# Side-chain swaps in a nanobody against a bacterial PIN-domain protein

The target is a putative bacterial nuclease with a PIN domain, a potential component of a toxin-antitoxin system.

Target sequence: MKLLLDQNLSRRLLPVLEEAFPGSRHVVQLGMEQASDIAIWEYAAANDFVIATRDRDFLERSVLLGHPPKILQIRLGNCGVQAVADLLLRHRVVLGEFGVDPDKAYLLLP

Starting nanobody, numbered sequentially along the chain: QVQLVESGGGLVQAEGSLRLSCLVSGDIPSYYTMGWYRQAPGKQREFVARIYNSGKTNYADSVRGRFTISKDNSKKTLYLQMGSLQPEDTAVYYCRLYSRYTYWGQGTQVTVSS

Folding the sequences together gives this model.
């Protein structure tokens, strides 16, 4: 499973996530920091990314449409990079199963 | 395993129409989303249309209003009805199925002459 980190998550997560979630990217690395949600959605779908975000806009779109792409909604509020990294690594197995579960379009963490 | 076989491509004049088909066979999952992508020479593969498991559809802006995606579950076939074709629609068109795994067809060539 590879994550596409939305603008509202730090790109500093990427080195911490490299082993657990290889191939993960941040929208800034793709030049998409100013891209619409629709553009990010379609990129993620075409390139087999799970969108990780704090914003509810992708979750709301997922509820209407389903997947692809799958959506990982982070609900930790305003916390540091390490708290988000720890959350993701702690749930590595659940996230792995989510990534391949055809019946689940989104997942909320925690 | 799932197999996808596209058909219906060919040579057509500008403003013409084609219907692409994608036959799905093998161990077909109960939940899946399907779509069409295309790749022109020297370009990256791009999204064309998607039909979600719910039946809802999305289209690329370049094809909206000209192309219609549909499926026939009894025939296990995905369709792309392409109208008002232009030379820039020339590409290899690929069928995609997304479920536990993603599957791609081998593609069918569409060539639109001016």
């Amino acid at each position: 499973m590879k994550l596409l980190l939305d603008q509202n998550l730090s790109r500093r997560l990427l080195p911490v996530l490299e082993e657990a979630f290889p191939g993960s990217r941040h929208v800034v690395q793709l030049g998409m920091e100013q891209a619409s949600d629709i553009a990010i959605w379609e990129y993620a779908a075409a390139n087999d990314f799970v969108i990780a975000t704090r914003d509810r806009d992708f979750l709301e779109r997922s509820v209407l449409l389903g997947h692809p792409p799958k959506i990982l909604q982070i609900r930790l509020g305003n916390c540091g990079v390490q708290a988000v990294a720890d959350l993701l690594l702690r749930h590595r197995v659940v996230l792995g199963e989510f990534g391949v579960d055809p019946d689940k379009a989104y997942l909320l963490l925690p | 395993q799932v197999q996808l076989v596209e058909s219906g491509g060919g040579l057509v004049q500008a403003e013409g129409s084609l219907r692409l088909s994608c036959l799905v066979s093998g161990d077909i999952p109960s939940y899946y989303t399907m779509g069409w992508y295309r790749q022109a020479p020297g370009k990256q593969r791009e999204f064309v249309a998607r039909i979600y498991n719910s039946g809802k559809t999305n289209y690329a802006d370049s094809v909206r209003g000209r192309f219609t995606i549909s499926k026939d579950n009894s025939k296990k076939t995905l369709y792309l009805q392409m109208g008002s074709l232009q030379p820039e629609d020339t590409a290899v068109y690929y069928c995609r199925l997304y479920s536990r795994y993603t599957y791609w067809g081998q593609g069918t060539q569409v060539t639109v002459s001016s």

Every structure and binding outcome described here was computed, and none was measured.

## Design 1: Y52L

Swapping the nanobody's Tyr52 for leucine made predicted binding much weaker than in the starting design, the first baseline. This CDR2 tyrosine had hydrogen-bonded to target Trp41 and the Pro68 backbone while lying against Leu65, Gly66, His67 and Pro68. The leucine variant had no reliable docked structure. Leucine is hydrophobic but lacks the flat ring and hydroxyl, which probably both mattered here.

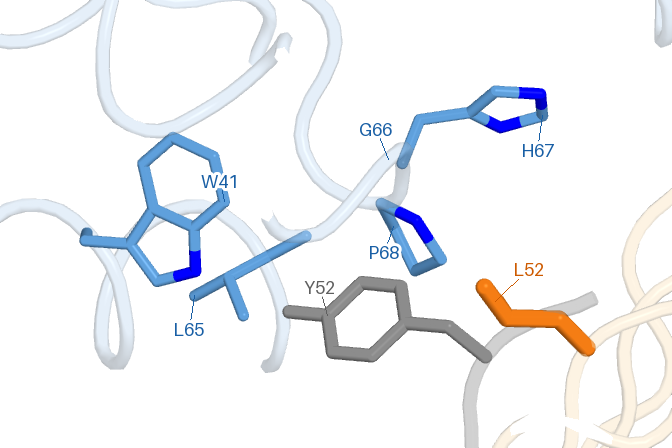
Y52L beside target Trp41 and Leu65 to Pro68, with the old side chain in gray, the new one in orange and target residues in blue. The close-ups each come from a single predicted structure, whose polar contacts are dashed; the text goes by what most predictions agree on, which may be fewer bonds.

## Design 2: Y98W

With Y98W in CDR3, predicted binding was stronger. Tyr98 had rested against target His67 and Pro68, whereas tryptophan kept only the Pro68 contact. Nearby, the nanobody's Arg96 gained a hydrogen bond to the backbone of target Ala46. Aromatic rings pack well on proline, and the larger ring may have settled CDR3 into a better position. This design became the baseline.

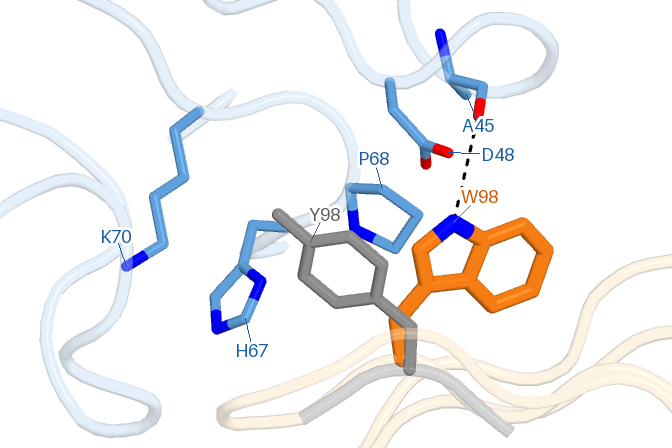
Y98W with target Ala45, Asp48, His67, Pro68 and Lys70.

## Design 3: T33W

The CDR1 swap T33W left predicted binding far weaker than the baseline's. Thr33 had hydrogen-bonded to the backbone of target His67 and packed against Pro68. With tryptophan, the complex could not be modelled with confidence. A residue so close to the target's main chain plausibly had no room for a bulky ring, which also could not mimic threonine's hydroxyl.

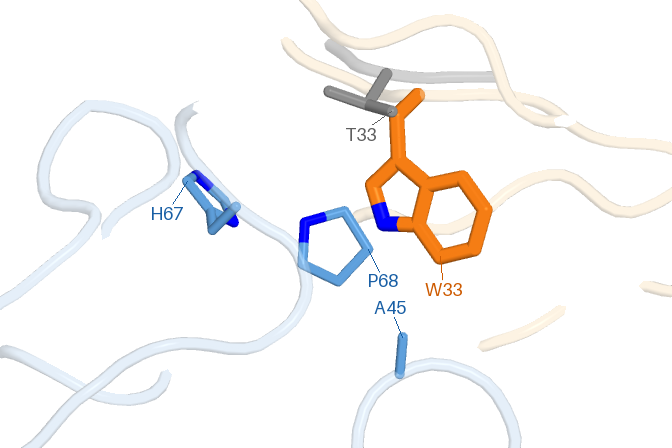
T33W near target Ala45, His67 and Pro68.

## Design 4: R50F

R50F weakened predicted binding sharply. The nanobody's Arg50, in CDR2, had formed a salt bridge with target Glu42 and leaned on Pro68. No dependable binding arrangement emerged with phenylalanine. Although a ring could in principle pack on the proline, it offered the acidic glutamate no charged partner.

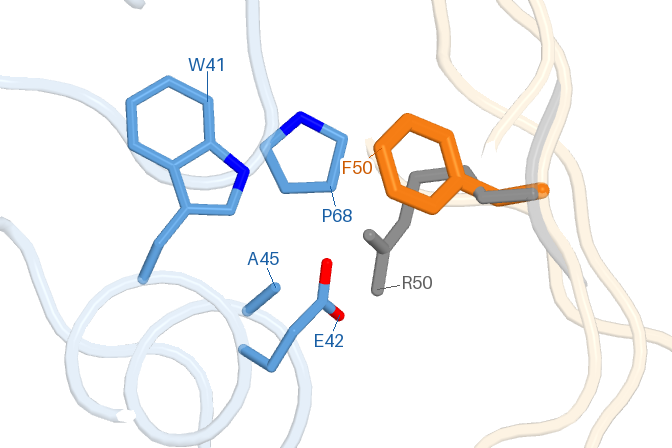
R50F, overlaid on the baseline's pose, with target Trp41, Glu42, Ala45 and Pro68.

## Design 5: T33V

Predicted binding was much weaker with T33V, and the nanobody's placement became uncertain. Valine has nearly the shape of threonine, with a methyl in place of the hydroxyl. Bulk was therefore an unlikely culprit, which pointed to the hydrogen bond with the target's His67 backbone as the feature that mattered.

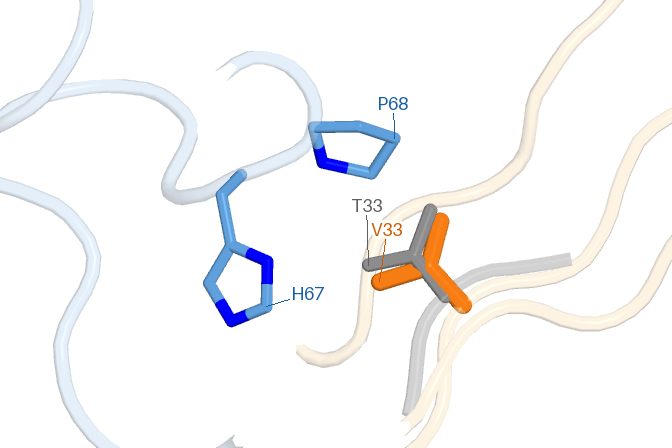
T33V next to target His67 and Pro68.

## Design 6: S30Q+R50G

Together, S30Q and R50G gave far weaker predicted binding, with no trustworthy model of the complex. Ser30 in CDR1 had made no lasting contact with the target, while glycine at 50 removed the side chain that reached target Glu42 and Pro68. That loss was the likelier cause, although the pair did not separate the effects.

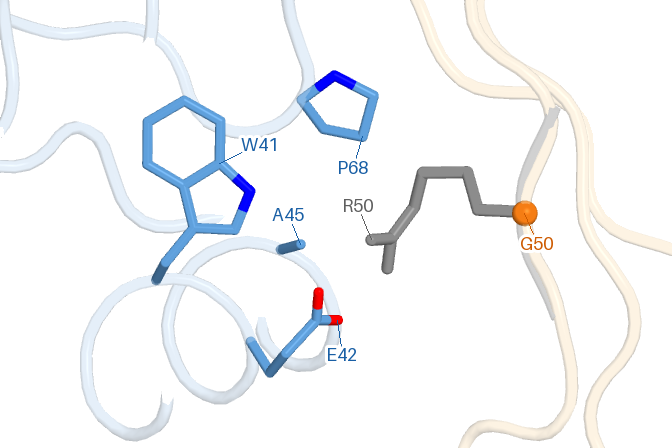
R50G, superimposed on the baseline's pose, with target Trp41, Glu42, Ala45 and Pro68.

## Design 7: R50K+Y52L

Combining R50K with Y52L reduced predicted binding greatly. Lys50 hydrogen-bonded to the backbone of target Leu65, Gly66 and Pro68 instead of pairing with Glu42, and Leu52 only grazed Leu65 and His67. Elsewhere, the nanobody lost Thr33's bond to His67, Lys56's packing on Leu65 and Arg96's bond to Ala46.

Lysine may have drifted into space vacated by the tyrosine. Since Y52L had been damaging alone, this design said little about lysine itself.

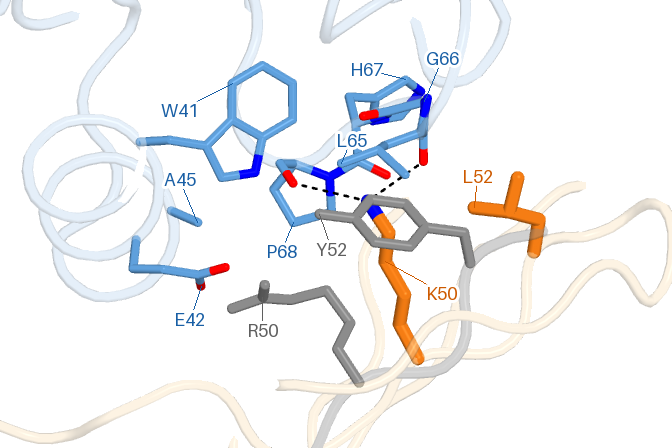
R50K+Y52L with target Trp41, Glu42, Ala45 and Leu65 to Pro68.

## Design 8: R96Y

Under the CDR3 swap R96Y, predicted binding fell far below the baseline. Arg96 had formed a salt bridge with target Asp48 and hydrogen bonds to the backbone of Ala45 and Ala46, both in a helix. Arginine's charged tip can serve several oxygen atoms at once. Tyrosine's neutral hydroxyl presumably could not replace it, and no convincing complex was found.

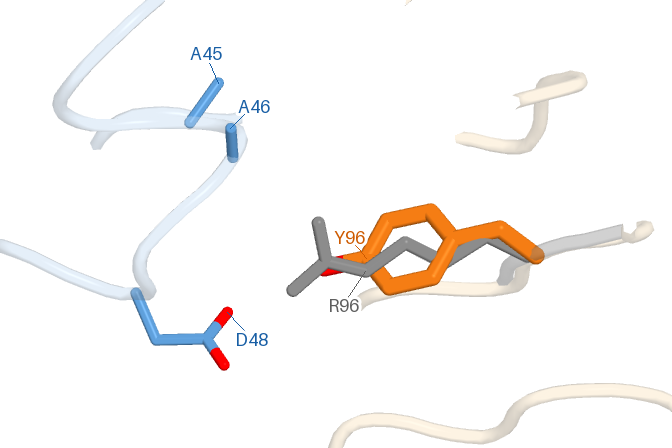
R96Y, placed on the baseline's pose, beside target Ala45, Ala46 and Asp48.

## Design 9: R50I

R50I made predicted binding weaker. Isoleucine still packed against target Pro68, but the salt bridge to Glu42 was gone. This suggested that position 50 had two jobs, covering the proline and pairing with the acid, and that a hydrophobic side chain could do at most the first.

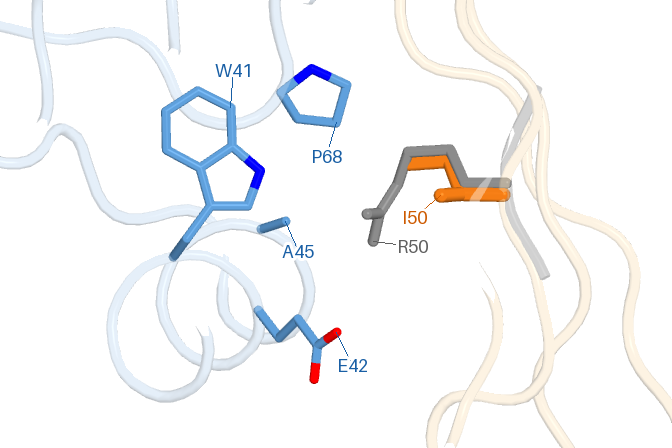
R50I among target Trp41, Glu42, Ala45 and Pro68.

## Design 10: Y52V+S99T

The pair Y52V+S99T produced much weaker predicted binding and no settled orientation on the target. Ser99 in CDR3 had only brushed target Pro102, whereas Tyr52 had spanned Trp41 and the stretch from Leu65 to Pro68. Valine's short, nonpolar side chain was the more plausible cause, in line with Y52L, but S99T was not tested alone.

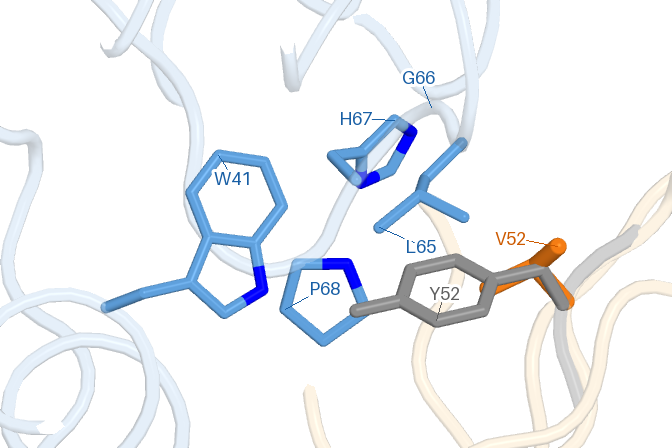
Y52V, overlaid on the baseline's pose, with target Trp41 and Leu65 to Pro68.

## Design 11: Y52G+K56F

When Y52G was joined with K56F, predicted binding dropped steeply. Glycine removed the tyrosine's ring and hydroxyl altogether. Lys56, also in CDR2, had hydrogen-bonded to the backbone of target Leu64 and lain along Leu65, and phenylalanine's side chain cannot donate such a bond. Either swap might have explained why this variant could not be docked reliably.

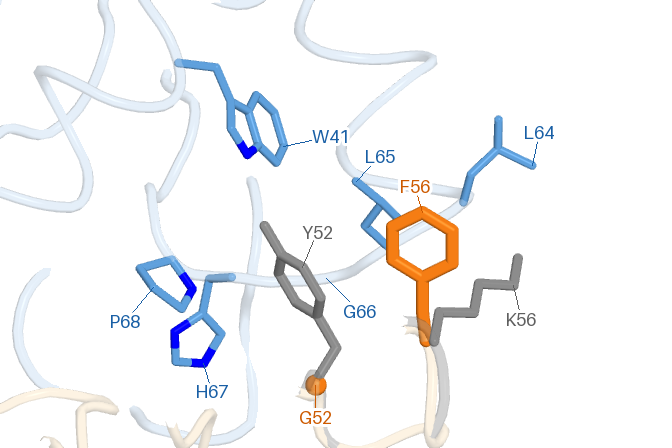
Y52G+K56F, set onto the baseline's pose, with target Trp41 and Leu64 to Pro68.

## Design 12: K56Y

On its own, K56Y made predicted binding far weaker, leaving the bound arrangement in doubt. Lysine's flexible carbon chain had covered target Leu65 while its amine probably reached the backbone oxygen of Leu64. Both target residues are helical, and exposed carbonyls at the end of a helix suit a positive charge. A rigid, neutral ring apparently made a poor substitute.

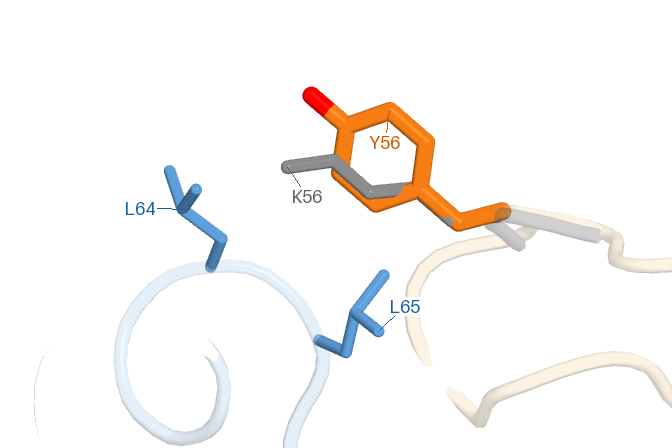
K56Y, superimposed on the baseline's pose, near target Leu64 and Leu65.

## Design 13: R50N

Predicted binding was again much weaker with R50N, and no credible complex formed in the model. Asparagine can hydrogen-bond, but it is short and uncharged. Polarity alone seemed insufficient to replace arginine's salt bridge with target Glu42 and its packing on Pro68.

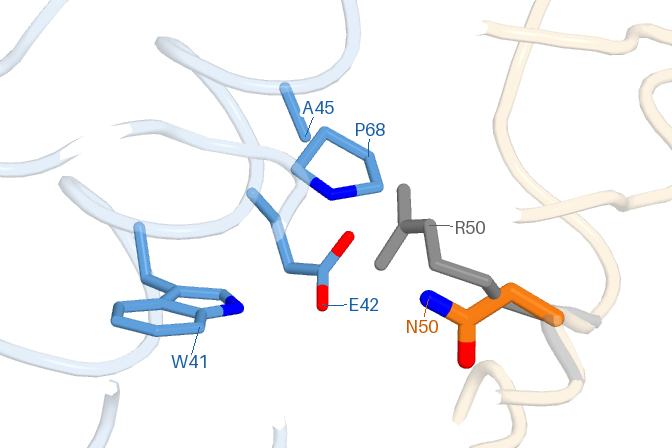
R50N, laid over the baseline's pose, with target Trp41, Glu42, Ala45 and Pro68.

## Design 14: T33I+R100Y

T33I+R100Y brought a large loss in predicted binding. In the baseline, the nanobody's Arg100 in CDR3 had packed against the target's Val100 and hydrogen-bonded to its backbone. Isoleucine at 33, like valine, lacked a hydroxyl for target His67. That alone could have accounted for the uncertain docking, so the effect of R100Y remained unknown.

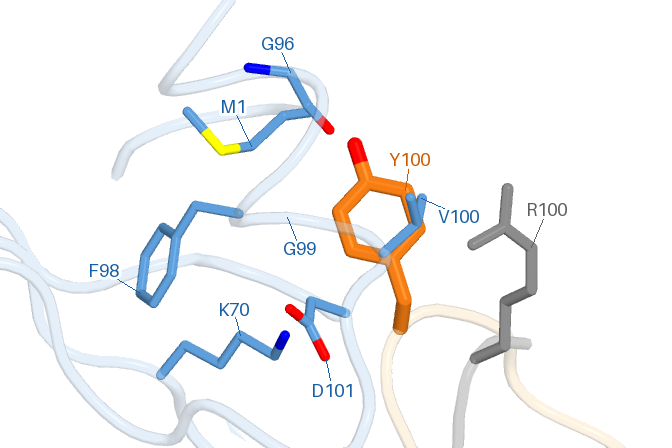
R100Y, overlaid on the baseline's pose, near target residues including Phe98, Gly99, Val100 and Asp101.

## Design 15: S30K+S99N

With S30K and S99N, predicted binding was far weaker and the nanobody could not be placed with confidence. Ser30 had no persistent target contact and Ser99 only skimmed target Pro102, so the contacts did not explain the result. A change in loop shape was possible, but neither swap was isolated.

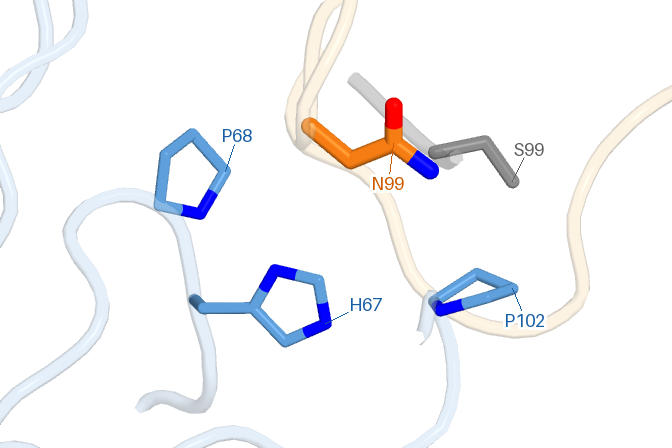
S99N near target His67, Pro68 and Pro102.

## Design 16: S30R

S30R left predicted binding essentially unchanged, and the baseline was kept. Like serine, arginine made no consistent contact with the target, so the added charge found no lasting partner. Tolerance of a long, positive residue here hinted that S99N had been the costlier swap in design 15, without proving it.

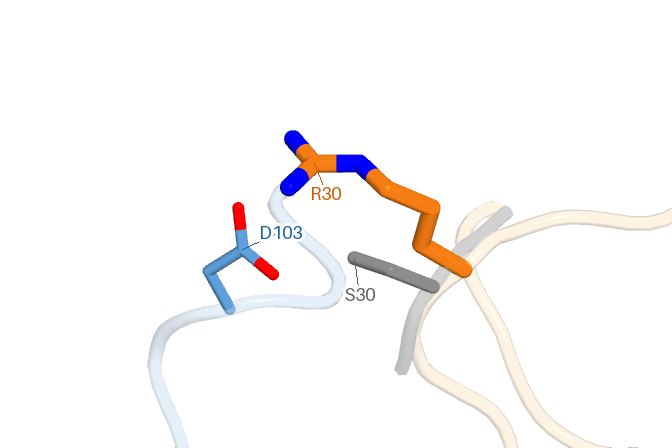
S30R with target Asp103.

## Design 17: T33G

Removing the side chain through T33G weakened predicted binding severely, and no reliable complex remained. Glycine offered neither a hydroxyl for the target's His67 backbone nor carbon atoms to pack on Pro68. Larger, similar-sized and smaller replacements had all fared badly, consistent with a need for threonine's compact, polar shape.

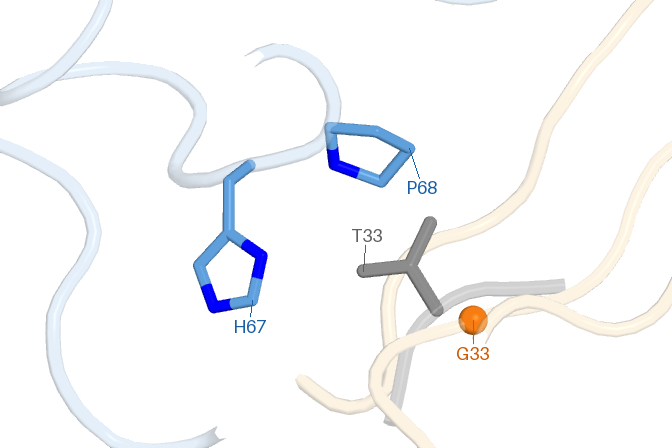
T33G beside target His67 and Pro68.

## Design 18: R50K+N58R

Pairing R50K with N58R made predicted binding stronger. With Tyr52 present, Lys50 kept both the salt bridge to target Glu42 and the packing on Pro68. Asn58 in CDR2 had made only glancing contact with Glu42 and Leu65, whereas the longer arginine packed against Leu65. The nanobody's Arg96 also gained packing on target Ala46.

Extra coverage of the leucine may have helped, but neither swap was tested alone, so the gain belonged to the pair. Both were carried forward.

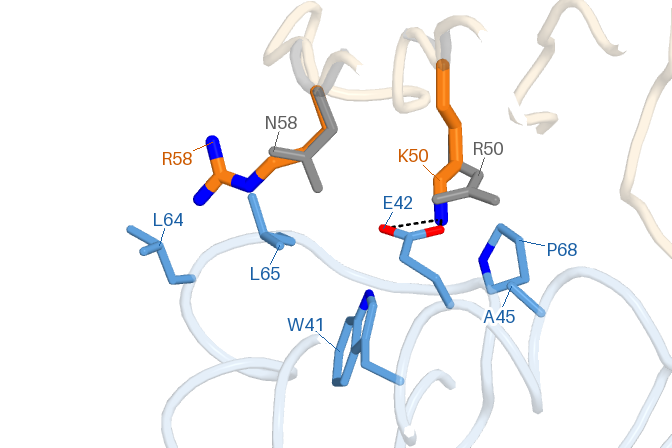
R50K+N58R with target Trp41, Glu42, Ala45, Leu64, Leu65 and Pro68.

## The resulting nanobody

The best design overall was R50K+N58R+Y98W, with predicted binding much stronger than at the start and a confidently modelled interface. In that model, the nanobody's Trp98 also hydrogen-bonded to the backbone of target Ala45, and its Thr102 to target Asp48.

Final sequence: QVQLVESGGGLVQAEGSLRLSCLVSGDIPSYYTMGWYRQAPGKQREFVAKIYNSGKTRYADSVRGRFTISKDNSKKTLYLQMGSLQPEDTAVYYCRLWSRYTYWGQGTQVTVSS

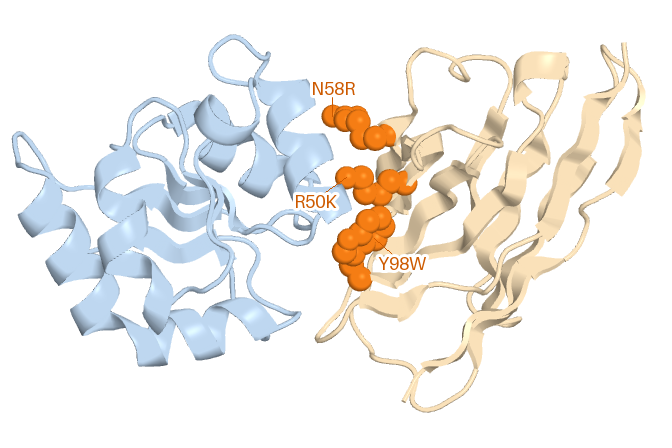
The whole final complex, with the target in pale blue, the nanobody in pale orange and the side chains that differ from the start as orange spheres.

## What this target wants from a binder

The predictions favored a binder that surrounded the target's Gly66 to Pro68 loop and hydrogen-bonded to its backbone. On the nanobody, that meant a small hydroxyl-bearing threonine at 33, tyrosine's ring and hydroxyl at 52, and a large aromatic at 98, where tryptophan outperformed tyrosine.

Around that core, they favored long, positive side chains: arginine or lysine at 50 for target Glu42, arginine at 96 for Asp48 and the Ala45 and Ala46 backbone, and lysine at 56 for Leu64 and Leu65. Arginine at 58 added packing on Leu65, with a benefit seen only alongside Lys50. The nanobody's Tyr31, Tyr37, Phe47 and Arg100 also contacted the target but were never varied individually, and position 30 accepted arginine without gain.

The predictions argued against replacing Thr33, shrinking Tyr52, or removing the positive charge at 50, 56 or 96. Aromatic bulk paid off only at 98, where it displaced no salt bridge or hydrogen bond to the target.